Antibody variants against a bacterial DUF4258 domain-containing protein

The target is a bacterial DUF4258 domain-containing protein: MVLRDQLDIRVHAAQRMLERNISVDDVLVVLNTGATIEEYPDDTPYPSRLTLGWVAERPVHVVWATAVTGRIVVITVYEPDSEEWDNTFRRRRT

The starting antibody Fv, numbered sequentially along its heavy (H:) and light (L:) chains: VH: QVQLQESGPGLVKPSQTLSLTCSFSGFSLSTSGIGVGWIRQPSGKGLEWLAHIEYDDLKSYNPSLKSRLTISKDTSKNQVSLKITSVTAADTAVYFCARIANKEIGFASWGQGTLVTVSS VL: DIQMTQSTSSLSASVGDRVTITCRASQSISKFLNWYQQKPGKAVKLLIYWASILRSGVPSRFSGSGSGTDYTLTISSLQQEDFATYFCQQVYSSPLTFGQGTKLEIK

Structure prediction before any mutation:
């Protein structure tokens, strides 16, 4: 369960969120109700995850990691491209 | 058939450490998105969240009690433990453990609670 | 800390009544609100999560609504087994706080 006070939004993720009108509360919903669809165990400084969720009917991908401090680092946020992702937005097309 | 059961000492003297164990079945703490938390209720009073621990060992504590609380898990035994140091009469309560699931965004299944009385 | 206020501490009602219990947060919690039912000697039950989603196995006479700071639990036709204490809880921000509870009693 991810709480609002645990979030640490990276500048890049915040910029993408503004461009797409995605709030911090929307990201919190994705992180709590969404599905982790990929894992990146070799990412530094911490292993990261890709989580699929929904803002209303819009698919949203959030790349995030848990820091050793217990904070949840939001690395990037984007709407998956239907040319790169299948109809469920869970799997890459190639 | 998710089940949780709290066990504790029943009676604890002031200044001692209160140790509680939640034993559960029907789910595993190795499962992504699963956690266990502790909530207490003093007699005739409301519910107070204490702490929770998740499958990836992420721990969250009530800030007002954080210096006195330690939560830990033993995934292989299906157990979660809570310790509360330096207890006083204010710590007298029924203590519940509860399963956290991301699907329900909260405390989905609760034990029946165990009473702990702090008394000399 | 986010305070959760259930302004009514007890309510008297009869079987068949429509009952509404309210819960107010001291700031917006963006529907991160759960409703619980507590009966003496029994495990607490989650009824409603994310303000309005009925948990599987909970009777359809229970419903939840609200957004922002104001939330309600409604029982459309009260049954004998519904006399209990009802708590709201925000799960938006630490500490995870509960309302004081509303006890629903037989009239």

Every structure and outcome here is a computer prediction, with nothing measured in a lab.

We begin with H:p.Glu54Leu/L:p.Tyr92Asp. H:Glu54 rests against target Met1 and hydrogen-bonds to its backbone. L:Tyr92 lies against target Arg4, Asp25 and Leu28, hydrogen-bonding to Asp25 and the Arg4 backbone. Predicted affinity falls sharply from the start. No reliable bound arrangement emerges, but leucine cannot make the side-chain hydrogen bond, and aspartate trades a broad ring for a negative charge near Asp25.

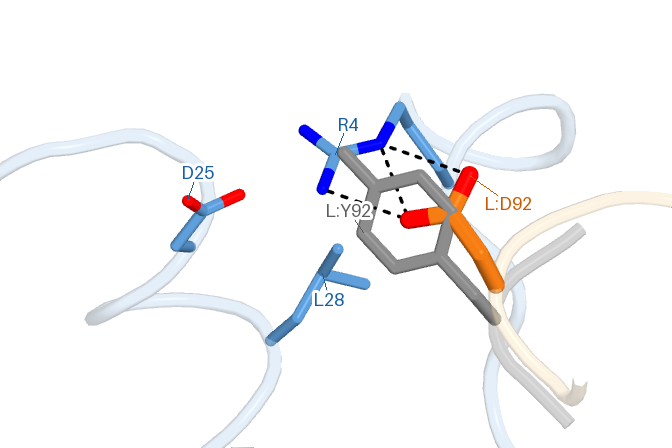
L:p.Tyr92Asp is shown with target Arg4, Asp25 and Leu28, the old side chain in gray, the new in orange and target residues in blue. These views use one predicted model apiece and draw its polar contacts as dashes; the text counts only contacts that most of the models share.

Next, H:p.Glu54Asp/L:p.Tyr92Asp changes the same contacts, this time putting a shorter acid beside target Met1. Again there is a steep fall in predicted affinity, and the antibody's placement is uncertain. Suspicion rests on the shared tyrosine edit, though the shorter acid may also fail to reach Met1.

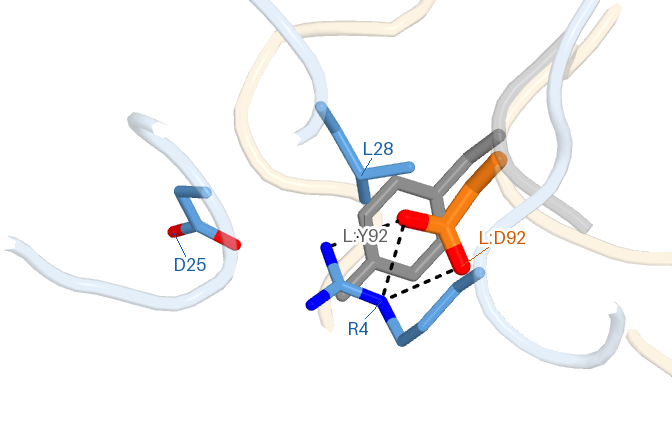
L:p.Tyr92Asp appears beside target Arg4, Asp25 and Leu28.

Now consider H:p.Asn102Gln/L:p.Trp50Ile. H:Asn102 hydrogen-bonds to the target's Met1 backbone, and L:Trp50 leans on target Val29. Predicted affinity holds about level, so we keep the start. Glutamine bonds to the backbone of target Gly34 instead, while isoleucine grazes target Thr33. Both positions seem to allow some latitude.

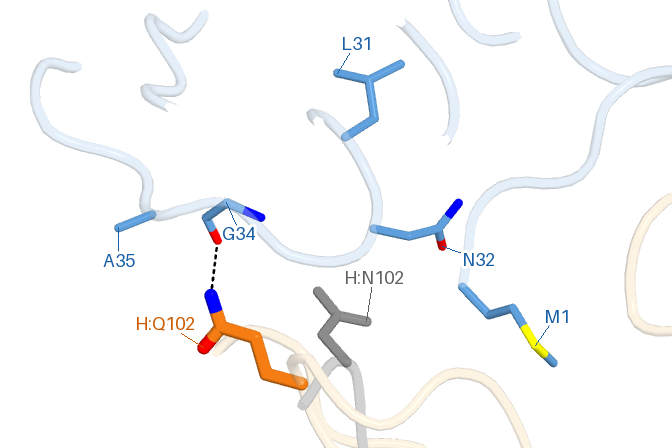
H:p.Asn102Gln is drawn with target Met1, Asn32 and Gly34.

With H:p.Glu54Ala/L:p.Leu96Glu, we change the glutamate beside target Met1 and the leucine touching target Leu3. Predicted affinity falls a long way, leaving no dependable complex to inspect. Alanine probably gives up the hold on Met1, and a charge beside Leu3 would be costly to bury.

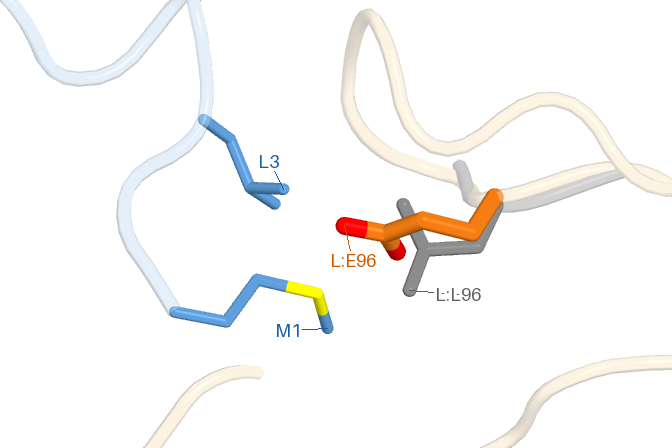
L:p.Leu96Glu is overlaid on the earlier design's pose, near target Met1 and Leu3.

The trial L:p.Tyr92Asn/L:p.Ser94Asn replaces the tyrosine spanning target Arg4, Asp25 and Leu28, and a serine whose backbone bonds to target Asp5. The result is a large fall in predicted affinity. The new contacts cannot be read, but asparagine is plausibly too small to cover the tyrosine's patch.

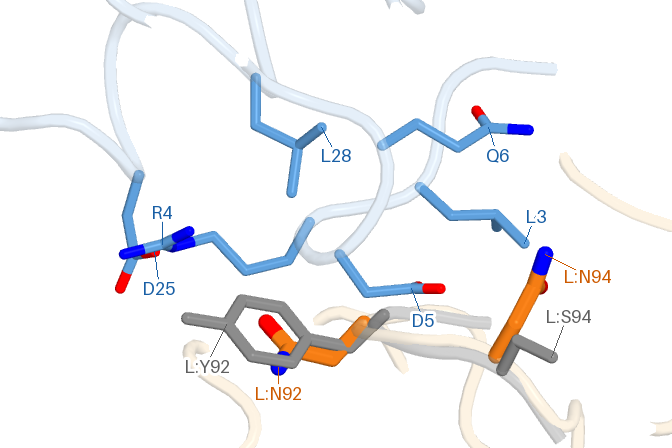
L:p.Tyr92Asn/L:p.Ser94Asn is superimposed on the earlier pose, with target Arg4, Asp5, Asp25 and Leu28.

In H:p.Glu54Tyr/L:p.Trp50Met, we return to the residues facing target Met1 and Val29. Predicted affinity is essentially unchanged, and the start stays. Tyrosine preserves both the packing and the hydrogen bond with Met1, methionine only brushes Val29, and H:Asn102 loses its Met1 bond. So H:54 may need reach and a hydrogen-bonding group more than a charge.

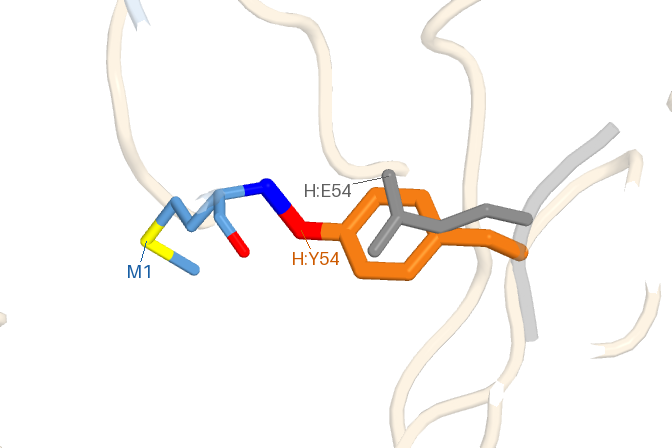
H:p.Glu54Tyr is shown beside target Met1.

Take L:p.Phe32Gly/L:p.Tyr92Trp next. L:Phe32 covers target Leu28 and Val29, adjoining the tyrosine's patch. Predicted affinity falls heavily, with no trustworthy pose. Glycine would uncover that hydrophobic surface, and tryptophan may fit its site poorly, but we cannot separate the effects.

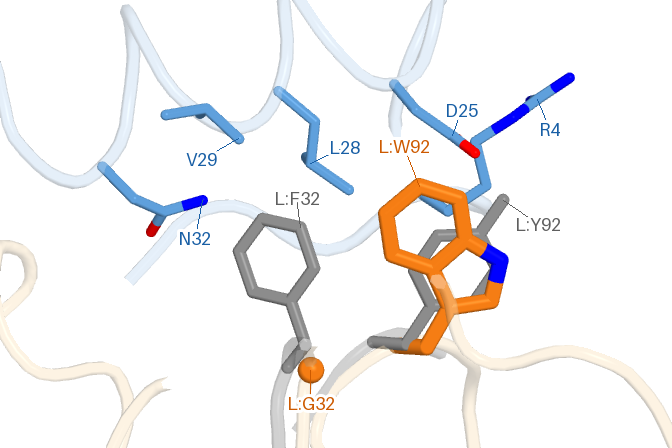
L:p.Phe32Gly/L:p.Tyr92Trp is laid over the earlier pose, with target Arg4, Asp25, Leu28 and Val29.

In the heavy chain, H:p.Leu58Val/H:p.Phe107His alters a leucine touching target Gly70 and a phenylalanine against target Met1. Here too predicted affinity falls far, and the binding arrangement is unresolved. Valine has less reach, and the more polar histidine may suit methionine less well.

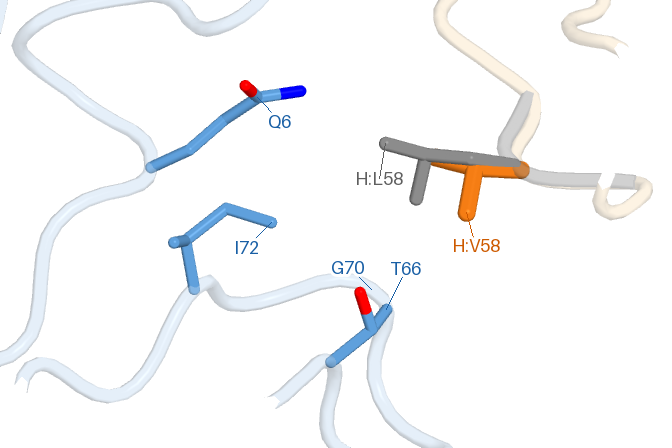
H:p.Leu58Val is overlaid on the earlier pose, among target Gln6, Thr66, Gly70 and Ile72.

Then comes H:p.Asn102Asp/L:p.Leu96Tyr, at residues contacting the target's Met1 backbone and Leu3. This brings a severe fall in predicted affinity, without a credible complex. Aspartate's side chain cannot donate a hydrogen bond as asparagine's can, and tyrosine may crowd Leu3.

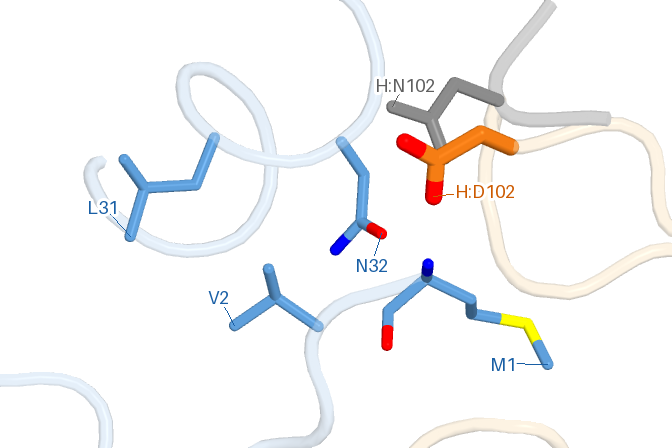
H:p.Asn102Asp is placed on the earlier pose, near target Met1, Val2, Leu31 and Asn32.

For H:p.Ser32Glu/H:p.Asn102Ser, we change a CDR-H1 serine with no lasting target contact and the asparagine bonded to target Met1. Predicted affinity rises, making this the best design so far, and both edits carry forward. H:Glu32 hydrogen-bonds to target Thr36, while H:Ser102 keeps the Met1 bond and touches target Asn32. H:Tyr55 gains a bond to target Arg49, though L:Val91 leaves Met1. The wider polar interface probably helps.

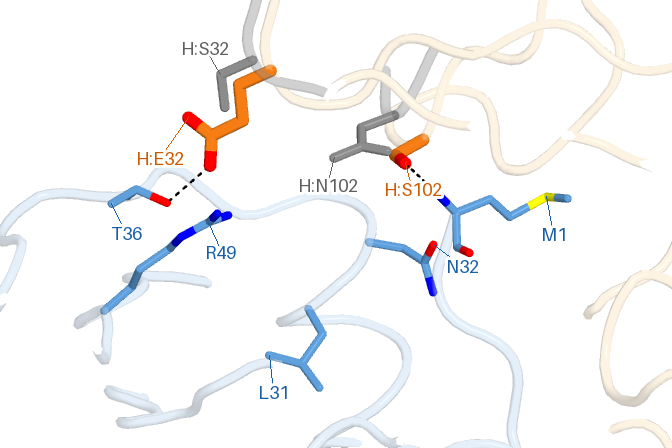
H:p.Ser32Glu/H:p.Asn102Ser appears with target Met1, Asn32, Thr36 and Arg49.

On that background, L:p.Tyr92Phe/L:p.Ser94Tyr edits the residues hydrogen-bonded to target Asp25 and Asp5. Predicted affinity falls steeply, and the pose becomes unreliable. Phenylalanine lacks the hydroxyl for Asp25, although a bulky ring at L:94 could equally be responsible.

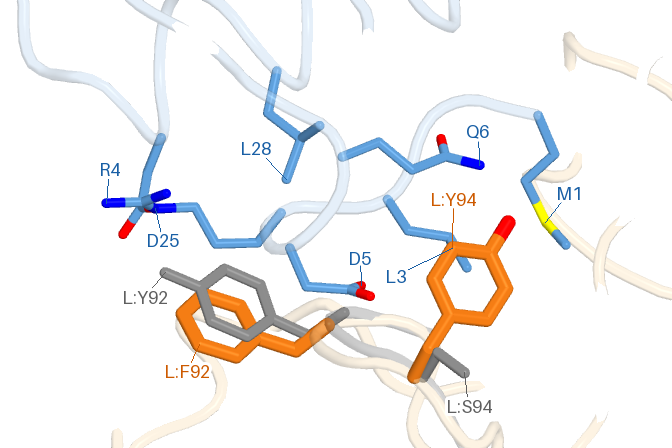
L:p.Tyr92Phe/L:p.Ser94Tyr is superimposed on the earlier pose, with target Arg4, Asp5, Asp25 and Leu28.

Our next trial is H:p.Leu58Arg/H:p.Gly106Ala. The leucine meets target Gly70, and the glycine just skims target Met1. We get a rise in predicted affinity, so both edits join the best design so far. Arginine stretches along target Thr66, Gly70 and Ile72, hydrogen-bonding to target Gln6 and the Met1 backbone. Alanine still only skims Met1, and L:Val91 regains its contact there. Arginine's long stem and polar tip offer a plausible explanation, but alanine may contribute.

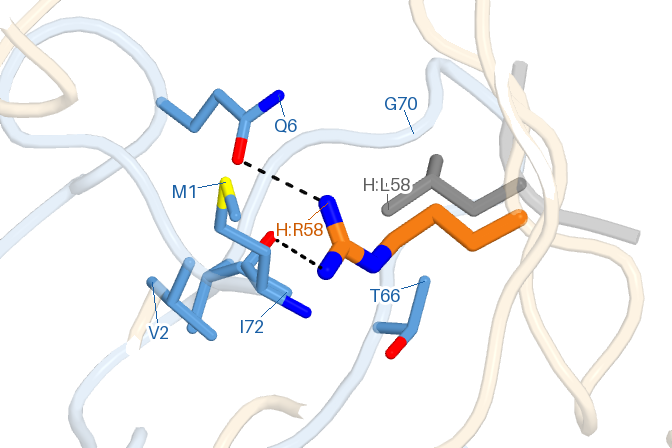
H:p.Leu58Arg is drawn among target Met1, Gln6, Thr66, Gly70 and Ile72.

With H:p.Tyr55Arg/L:p.Phe32Arg, arginines replace the tyrosine bonded to target Arg49 and the ring over target Leu28 and Val29. Predicted affinity falls. H:Arg55 sits near Arg49, where like charges probably repel. L:Arg32 bonds to the target's Asp25 backbone but gives up the hydrophobic patch, and L:Trp50 also loses Val29.

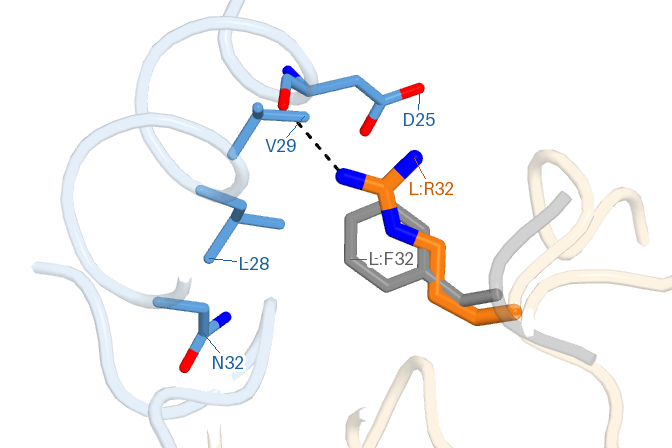
L:p.Phe32Arg is shown with target Asp25, Leu28, Val29 and Asn32.

We now apply H:p.Glu54Leu/L:p.Tyr92Asp to the best design so far, where the glutamate still holds target Met1 and the tyrosine spans target Arg4, Asp25 and Leu28. Predicted affinity falls, though this time the complex is interpretable. Leucine touches Met1 without hydrogen-bonding. Aspartate keeps the backbone bond and forms a salt bridge with Arg4, but loses Asp25 and Leu28, while H:Arg58 loses target Gln6 and Gly70. The salt bridge apparently cannot repay these losses.

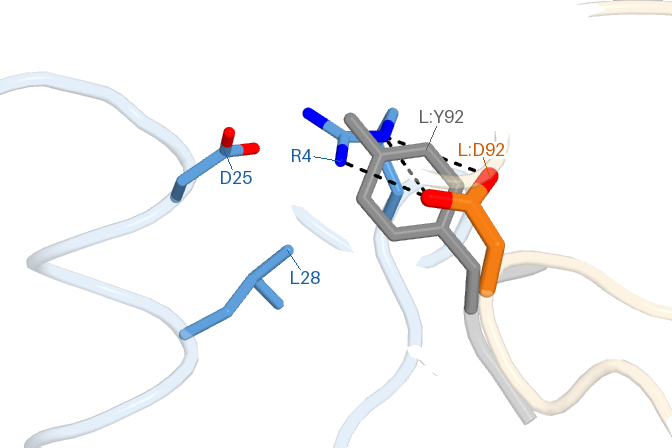
L:p.Tyr92Asp is seen against target Arg4, Asp25 and Leu28.

Within CDR-L3, L:p.Tyr92Trp/L:p.Ser93Gly changes that same tyrosine and a serine hydrogen-bonded to target Asp5. The fall in predicted affinity is large. Tryptophan retains hydrogen bonds to target Arg4 and Asp25 but no longer nestles against Asp25 or Leu28. Glycine loses the Asp5 bond and may loosen the loop, and H:Glu54 stops packing against target Met1.

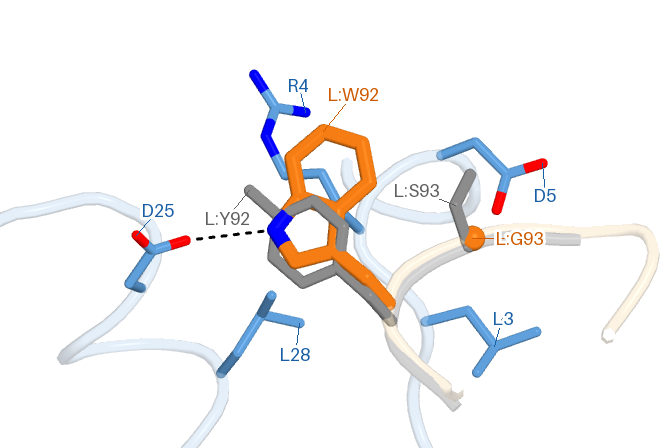
L:p.Tyr92Trp/L:p.Ser93Gly appears with target Leu3, Arg4, Asp5, Asp25 and Leu28.

In L:p.Ser30Leu/L:p.Ser93Asn, we exchange serines that hydrogen-bond to target Asp25 and Asp5, respectively. Predicted affinity falls below that of the best design so far. Leucine touches Asp25 without bonding, and asparagine lies against target Arg4 and Asp5, bonding to the latter's backbone. Despite some gains elsewhere, L:Ser94 and H:Ser102 lose their hydrogen bonds, and H:Glu32 nears the like-charged target Glu39. Small hydroxyl side chains seem better suited to these aspartates.

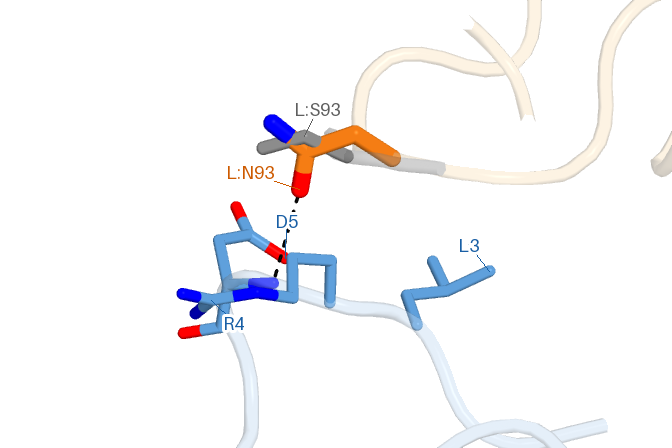
L:p.Ser93Asn is drawn beside target Leu3, Arg4 and Asp5.

Consider H:p.Ser102Asn/L:p.Leu33Phe. The serine bonds to the target's Met1 backbone and touches target Asn32, while the leucine makes no persistent target contact. Predicted affinity rises, and both edits are kept. Asparagine makes the same contacts as serine, phenylalanine has no regular partner on the target, and L:Leu96 now reaches Met1. The edited residues' contacts do not explain the gain; a subtle shift in loop packing is possible.

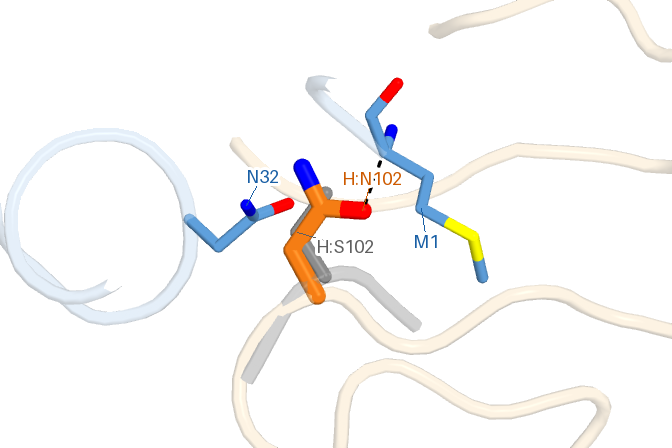
H:p.Ser102Asn is shown with target Met1 and Asn32.

That gives us the overall best design, H:p.Ser32Glu/H:p.Leu58Arg/H:p.Gly106Ala/L:p.Leu33Phe, with H:102 back to asparagine and predicted affinity far above the start: VH: QVQLQESGPGLVKPSQTLSLTCSFSGFSLSTEGIGVGWIRQPSGKGLEWLAHIEYDDRKSYNPSLKSRLTISKDTSKNQVSLKITSVTAADTAVYFCARIANKEIAFASWGQGTLVTVSS VL: DIQMTQSTSSLSASVGDRVTITCRASQSISKFFNWYQQKPGKAVKLLIYWASILRSGVPSRFSGSGSGTDYTLTISSLQQEDFATYFCQQVYSSPLTFGQGTKLEIK

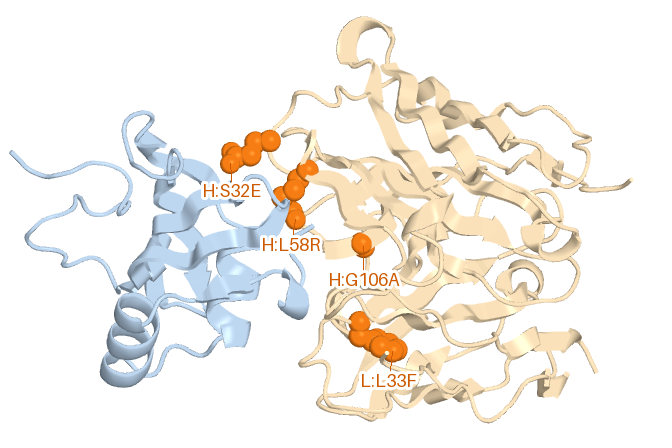
The whole final complex has the target in pale blue, the binder in pale orange and side chains that differ from the start as orange spheres.

So what does this target want from a binder? The predictions favor surrounding its Met1 and Leu3 with hydrophobic side chains, here H:Ile100, H:Ile105, L:Val91 and L:Leu96, while H:54, H:58 and H:102 hydrogen-bond to the Met1 backbone. Glutamate or tyrosine appears to serve at H:54, a long arginine at H:58, and a neutral hydrogen-bond donor at H:102. They also favor tyrosine at L:92 across target Arg4, Asp25 and Leu28, phenylalanine at L:32 over target Leu28 and Val29, and serines at L:30, L:93 and L:94 beside the target's aspartates. H:Glu32 extends the interface to target Thr36, and H:Tyr55 and H:Asp56 complement target Arg49.

The predictions argue against replacing L:Tyr92, even with another aromatic, placing positive charge near target Arg49, and stripping or charging the hydrophobic contacts. Because every trial pairs its edits, each preference for a single position remains an inference.